Changing a nanobody against anthranilate synthase component II

The target is aminodeoxychorismate/anthranilate synthase component II from Schleiferiaceae. The site combines helix surfaces, strands and the loops beside them.

Target: MKLLLLDNYDSFTYNLWNYLKMCDVDVEVAYNDQVVVDKIGQYSGIVLSPGPGIPSEAGALMDVISKWAGKRPILGICLGHQAIAEAFGGHLRKLPMPYHGVAHKITFKNIPIFQEIEMPTEVGLYHSWAIESVPSIVEVVAENSENIPMAIYSEHLHLTGLQFHPESIMTTYGLKMIQNWINSL

Starting nanobody: EVQLAESGGGLVEPGGSLRLSCAASGRDISDMLMGWGRQAPGKQRELVATIITAVITYYVDSVKGRFTISRDNAKNTVYLQMNSLKPEDTAVYYCNAEEVRRRGTTTESWGQGTQVTVSS

Predicted starting complex, target first:
């Protein structure tokens, strides 16, 4: 099994990469402005990293989703989660007060990435944008206490998005979530 | 509001082909998620195919490789090409439009349907 980690120039890419490697999979890293989009079919799945700014400004991020959604499993983290939502016609809103490395509890629906995780669970938040709306084919499956969407899921398209950072030390079961996603491939 | 009118249904032998059309009016569909659902007798309506952009499409497993959804935004029309038809494809086929709004409820519209019957 070989995964692509699409790096959106994120400060924590090494932590995310390390979590993936700890799950005993091969991982190739490519920056969003250096990836060859047409050749991504060689990978068993795609992980979209966090990153600065908004999805439309993140190199090939939107092109990767547009070409490979429904054809390869995709896990999007923070910026990547937001990009999945926008690729499917969803809308983002800017938070009046951004999260700057805070722990929040979330509740969630029973989907593969959350298997065997106690609810509620703590997660690390580092974002200025959040999902406002998504189409029915992509379901909101987790929220924090302020009703901000924290995860999206489509079983049919094998799409998963997390607004929070599983690679953060504040995310108690982050490695378990990554292992669960890999096991669902 | 968008109004959807399906056409192209009919009776066809197993292995045959049909092309369904969905003409939309009242609204431009360029920014909408368009799709096809079907409802067999005594069953719930199920999603069959969705087209989000010209390149993002979804198909249920039972029709993958046999059905192709497409859209022509200039004609405000969506198509479903159905090849290698099987008796289990027999259903009323409905066109669907979904508009994801920034505020308020995502809205969904369905057409009146067109019957597809696959029998020998």
């Amino acid at each position: 099994m070989k995964l692509l980690l699409l790096d959106n120039y994120d400060s924590f890419t090494y932590n995310l990469w390390n979590y993936l490697k700890m799950c005993d999979v091969d991982v190739e890293v490519a920056y969003n402005d250096q990836v060859v989009v047409d050749k991504i079919g060689q990978y068993s799945g795609i992980v979209l990293s966090p990153g600065p700014g908004i999805p439309s400004e993140a190199g090939a991020l939107m092109d990767v989703i547009s070409k490979w959604a429904g054809k390869r499993p995709i896990l999007g983290i923070c910026l990547g989660h937001q990009a999945i939502a926008e690729a499917f016609g969803g809308h983002l809103r800017k938070l009046p007060m951004p999260y700057h490395g805070v722990a929040h509890k979330i509740t969630f629906k029973n989907i593969p990435i959350f298997q065997e995780i106690e609810m509620p669970t703590e997660v690390g938040l580092y974002h200025s944008w959040a999902i406002e709306s998504v189409p029915s084919i992509v379901e909101v499956v987790a929220e924090n206490s302020e009703n901000i969407p924290m995860a999206i899921y489509s079983e049919h398209l094998h799409l998963t998005g997390l607004q929070f950072h599983p690679e953060s030390i504040m995310t108690t079961y982050g490695l378990k979530m990554i292992q669960n996603w890999i096991n669902s491939l | 509001e968008v109004q959807l009118a399906e056409s192209g249904g009919g009776l066809v032998e197993p292995g045959g082909s049909l092309r369904l059309s969905c003409a939309a009016s009242g609204r431009d569909i360029s920014d909408m998620l368009m799709g096809w659902g079907r409802q067999a007798p005594g069953k719930q309506r199920e999603l069959v195919a969705t087209i989000i952009t010209a390149v993002i499409t979804y198909y249920v497993d039972s029709v993958k490789g046999r059905f192709t959804i497409s859209r022509d935004n200039a004609k405000n029309t969506v198509y479903l090409q159905m090849n290698s038809l099987k008796p289990e494809d027999t259903a009323v086929y409905y066109c669907n439009a979904e508009e994801v709004r920034r505020r308020g409820t995502t809205t969904e519209s369905w057409g009146q349907g067109t019957q597809v019957t696959v029998s020998s």

Numbering is sequential along each chain, without an antibody scheme. Structures and shifts in binding are all predictions, and none is measured. Each step changes the template, the best nanobody so far.

The first step is E98T+V100Y, in CDR3. E98 lies against target P135 and hydrogen-bonds to S136. V100 nestles among target G89, S133, V134 and P135, its backbone bonded to H91. Predicted affinity falls sharply. The variant has no reliable placement. Threonine may be too short to reach S136, or tyrosine too large for the valine's niche.

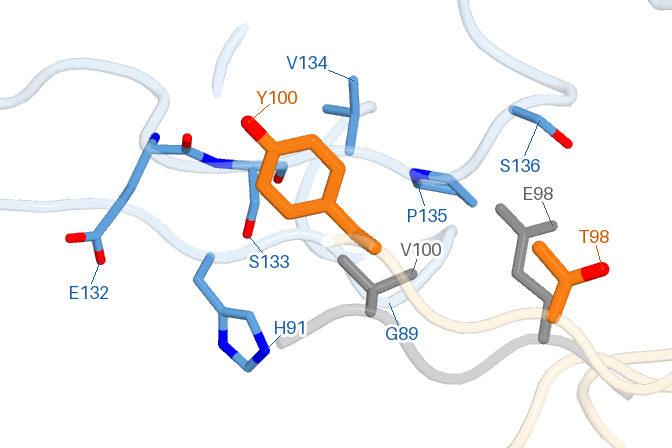
E98T+V100Y overlaid on the template's pose, with old side chains gray, new ones orange and target residues, including H91, P135 and S136, blue. Throughout, dashed lines are the polar contacts of just the one model drawn; the description keeps to bonds found in a majority of the models.

T57I changes a CDR2 residue with no steady target contact. Computed binding goes up, and T57I enters the template. I57 makes no steady contact either, but binder L47 and I52 now meet target I137. The benefit seems indirect, perhaps from a better-seated CDR2.

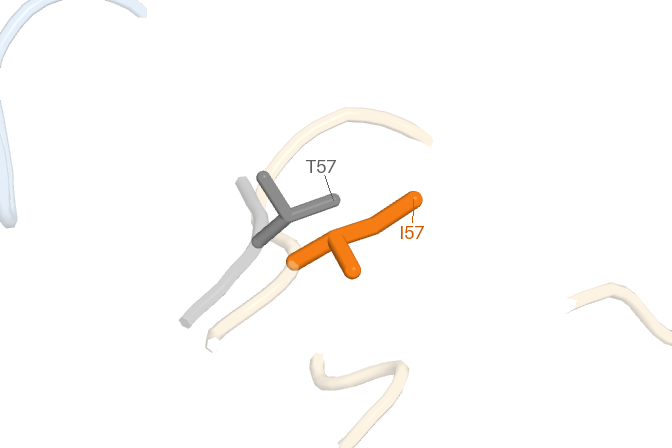
T57I, with no target residue near enough to draw.

Next is V55I+R102H. V55 rests on target S66, while R102 lies along target H91, bonds to the L92 backbone and forms a salt bridge with E132. The variant is much less likely to bind, by the model. Its pose is uncertain. Shorter, mostly neutral histidine is a poor substitute in a salt bridge, though added bulk at 55 could also matter.

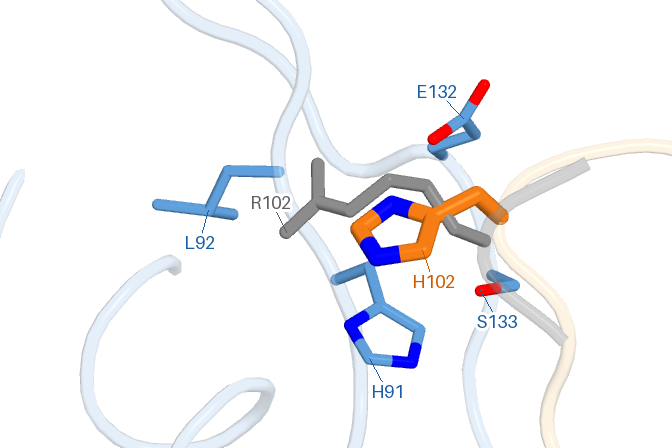
R102H with target H91, L92, E132 and S133.

V55S+R103G replaces the valine on target S66 and an arginine that only grazes target E132. Predicted affinity increases, and both changes are kept. S55 still meets S66, and the G103 backbone hydrogen-bonds to E132. Glycine may let the loop bend toward the carboxylate, and serine may suit its polar neighbor; their shares cannot be separated.

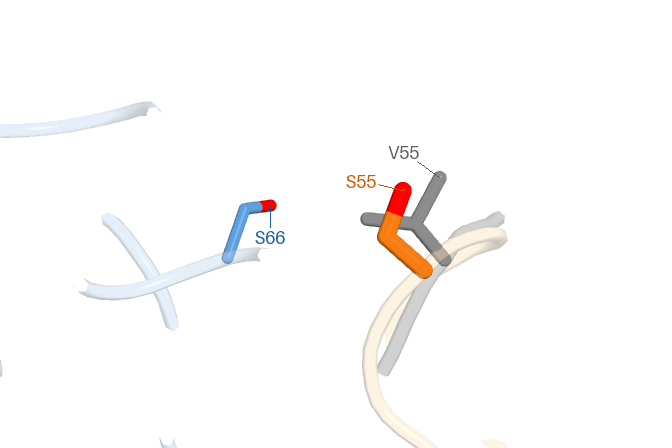
V55S beside target S66.

Y58L+G103H alters that glycine, bonded to target E132, and a tyrosine that covers target I137, H156 and L157 and hydrogen-bonds to H156. The result is inferior by the score. L58 retains only L157. H103 bonds to E132, but binder R102 loses its salt bridge there. Either the missing ring or the disturbed loop could be responsible.

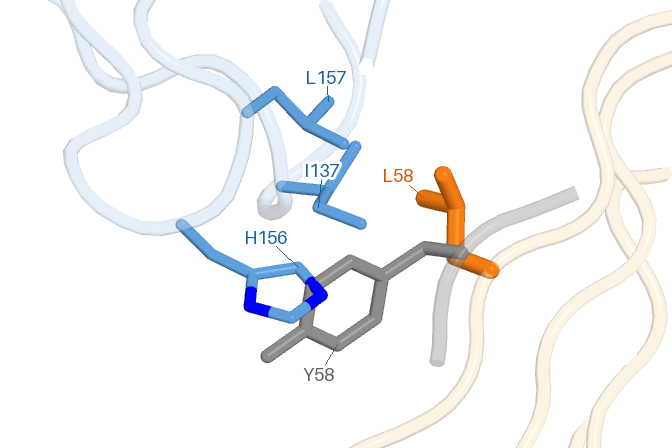
Y58L with target I137, H156 and L157.

In V100T+G104D, the valine sits in its niche by target V134 and P135, and the glycine brushes target E132 and S133. Computed binding goes down steeply. No dependable pose emerges. Threonine keeps valine's shape but puts a hydroxyl in a partly nonpolar spot, while aspartate brings negative charge near E132. Both are plausible costs.

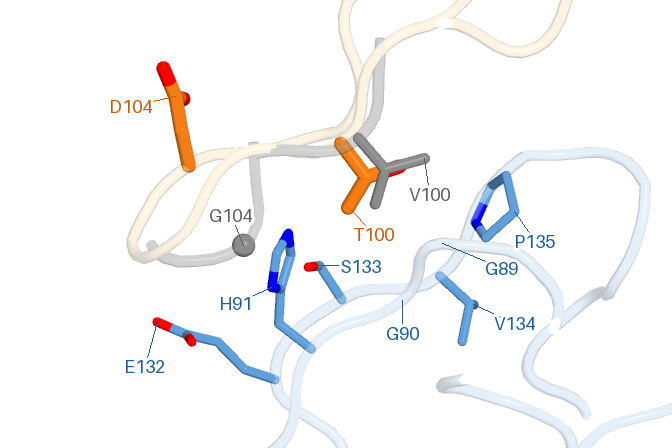
V100T+G104D with target residues including G89, H91, E132 and P135.

L33P+R101L changes a CDR1 leucine resting on target P135 and an arginine whose backbone bonds to target S133. Predicted affinity decreases. Both contacts survive, and binder T50 gains one with target I137, so the contacts do not explain the decline. Proline may strain the local backbone.

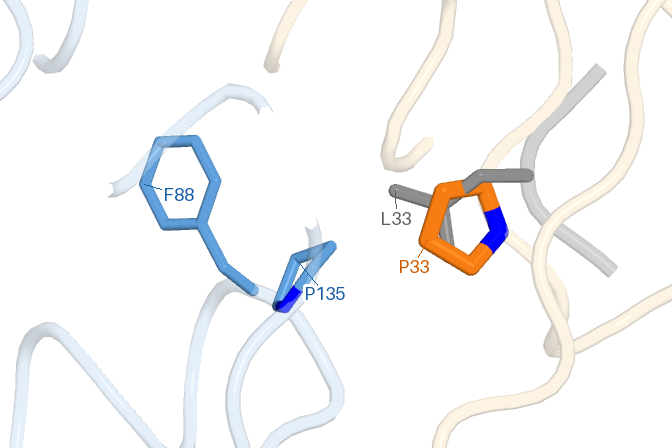
L33P with target F88 and P135.

I56W+E98L follows. I56 fits against target S66 and F88, and E98 bonds to both the side chain and backbone of target S136. The variant is far inferior by the score. The model cannot place it with confidence. Leucine cannot make glutamate's hydrogen bonds, and tryptophan may crowd the target helices.

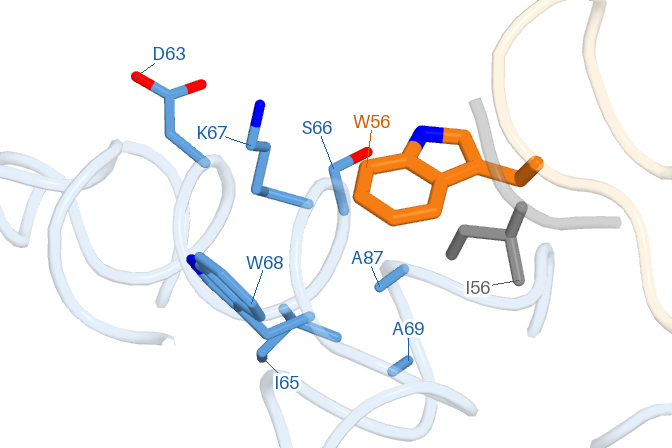
I56W overlaid on the template's pose, near target residues including I65, S66, A69 and A87.

A54E+T106N changes an alanine without steady target contact and a threonine that skims target V134. This design is more likely to bind, by the model, and becomes the template. N106 hydrogen-bonds to the V134 backbone, a natural role for an amide, while E54 finds no steady partner. The new bond is the likelier explanation, though neither change is tried alone.

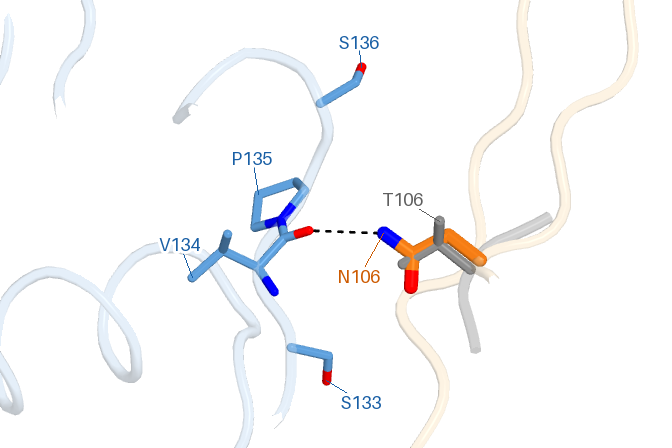
T106N beside target S133, V134, P135 and S136.

L33A+G103R shortens the leucine on target P135 and restores arginine where glycine's backbone bonds to target E132. Predicted affinity falls. A33 loses P135, and R103 again only grazes E132. A new contact between binder T53 and target F88 apparently does not compensate. Nearness to an acid does not guarantee that an arginine pairs with it.

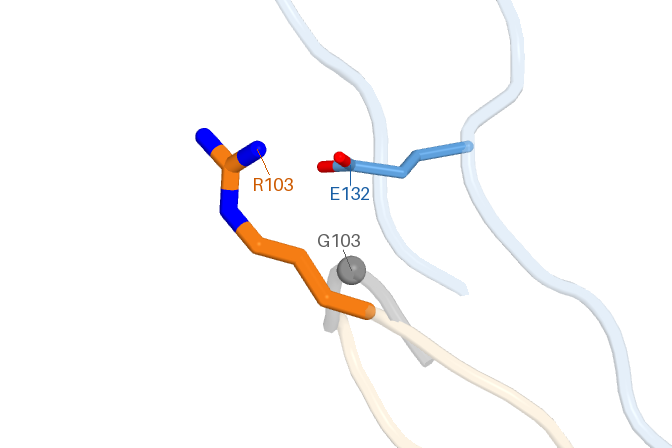
G103R near target E132.

D28S changes a CDR1 residue with no lasting target contact. Computed binding stays about level, and the template keeps D28. Serine also stays clear of the target, suggesting that this charge matters little to the interface.

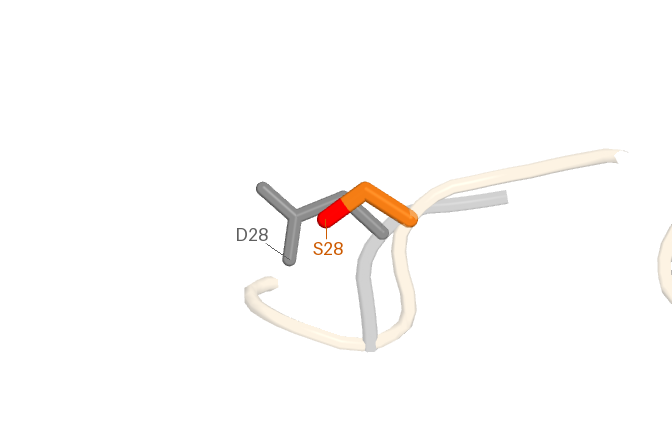
D28S, with no target residue in drawing range.

L33I+R101H revisits the leucine on target P135 and the arginine bonded through its backbone to target S133. Predicted affinity is essentially unchanged, and the template stands. Both contacts persist. Isoleucine presumably offers a similar nonpolar surface, and a backbone bond does not require arginine.

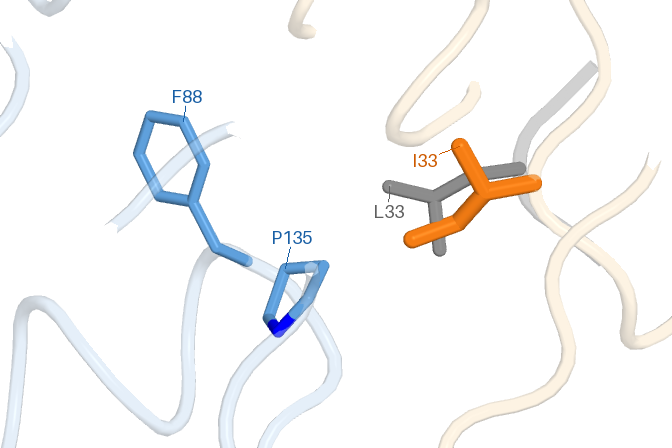
L33I with target F88 and P135.

In I56L+Y58A, the isoleucine now spans target S66, A69, A87 and F88, and the tyrosine covers target I137, H156 and L157. Computed binding goes down. L56 keeps only F88, A58 keeps only L157, and binder L47 and I52 both lose target I137. Side-chain shape at 56 and size at 58 may each help hold this nonpolar patch together.

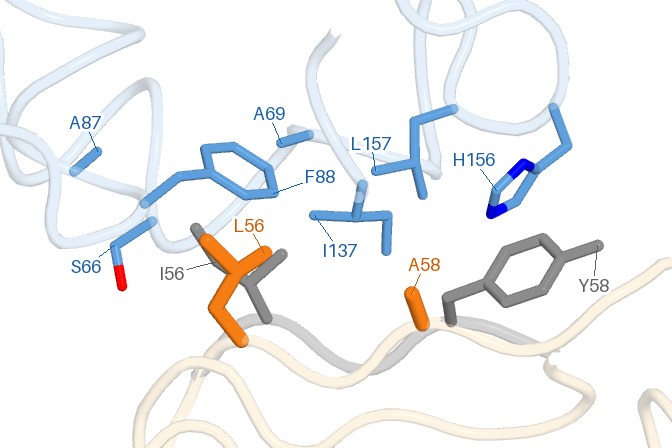
I56L+Y58A with target residues including S66, F88, I137, H156 and L157.

I52N replaces an isoleucine lying against target F88 and I137. Predicted affinity decreases greatly. N52 hydrogen-bonds to the backbone of target A87 but gives up both nonpolar contacts. As a lone change, it is good evidence that a polar bond cannot replace hydrophobic packing here.

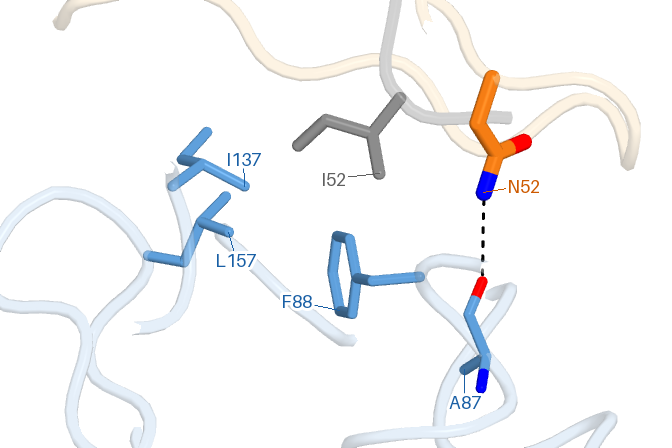
I52N with target A87, F88, I137 and L157.

L33N+T53G changes the leucine on target P135 and a threonine at the edge of target A87. By the model, the variant is far less likely to bind. N33 makes only glancing contact with target F88 and P135, G53 has no steady partner, and binder I52 loses target I137. A polar group at 33 or a looser CDR2 may unsettle the packing.

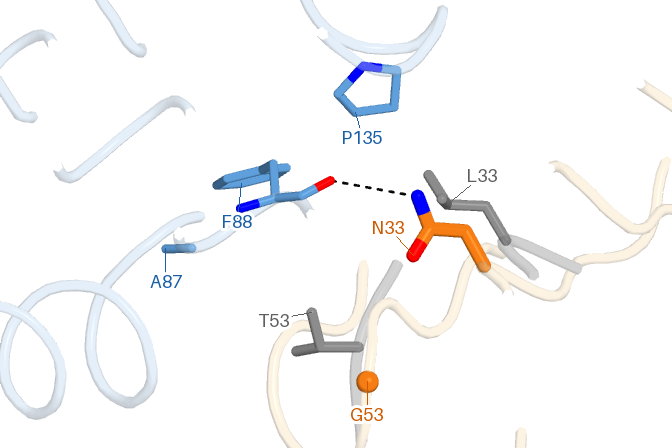
L33N+T53G with target A87, F88 and P135.

Y58L+N106D alters the tyrosine hydrogen-bonded to target H156 and the asparagine bonded to the target V134 backbone. Computed binding goes down a long way. L58 still reaches target I137, H156 and L157, but both hydrogen bonds disappear, and binder L47 loses I137. Leucine has no hydroxyl and aspartate has no amide hydrogen to donate, which may account for the loss.

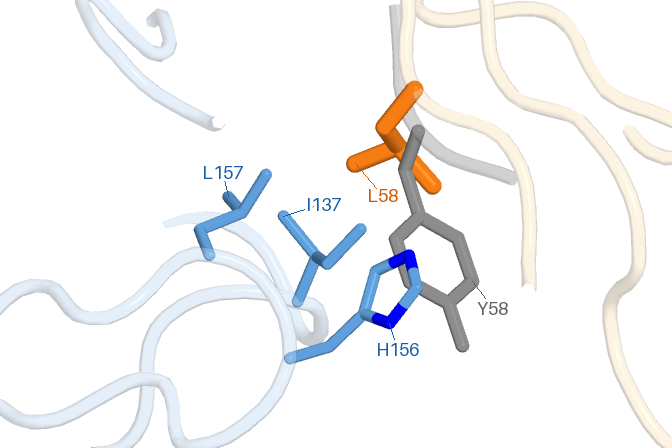
Y58L against target I137, H156 and L157.

The best design is the template made at step nine, carrying A54E+V55S+T57I+R103G+T106N. Its predicted affinity is far above that of the start, and its interface is modelled with confidence.

Final nanobody: EVQLAESGGGLVEPGGSLRLSCAASGRDISDMLMGWGRQAPGKQRELVATIITESIIYYVDSVKGRFTISRDNAKNTVYLQMNSLKPEDTAVYYCNAEEVRRGGTNTESWGQGTQVTVSS

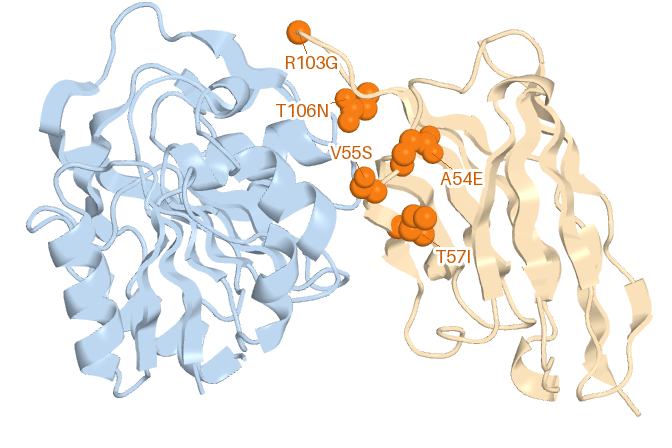
The final complex, with the target pale blue, the nanobody pale orange and side chains that differ from the start as orange spheres.

The predictions favor nonpolar cover for target F88, P135, I137 and L157. In the binder, that means isoleucine at 52 and 56, framework L47, leucine or isoleucine at 33, and tyrosine at 58, whose hydroxyl can also bond to target H156. Isoleucine at 57 appears to help indirectly, and a small serine fits at 55.

Along the target's strands and adjoining loop, they favor well-placed polar groups: binder E98 for target S136, R102 and the G103 backbone for target E132, and N106 for the target V134 backbone. Compact V100 fills the niche between them. Binder positions 28 and 101 show some tolerance.

The predictions argue most directly against making binder position 52 polar. From paired changes, and so less certainly, they also discourage alanine, proline or asparagine at 33, extra bulk at 56 or 100, threonine at 100, removing the ring at 58 or the charge at 98 or 102, larger residues at 103, and aspartate at 104 or 106.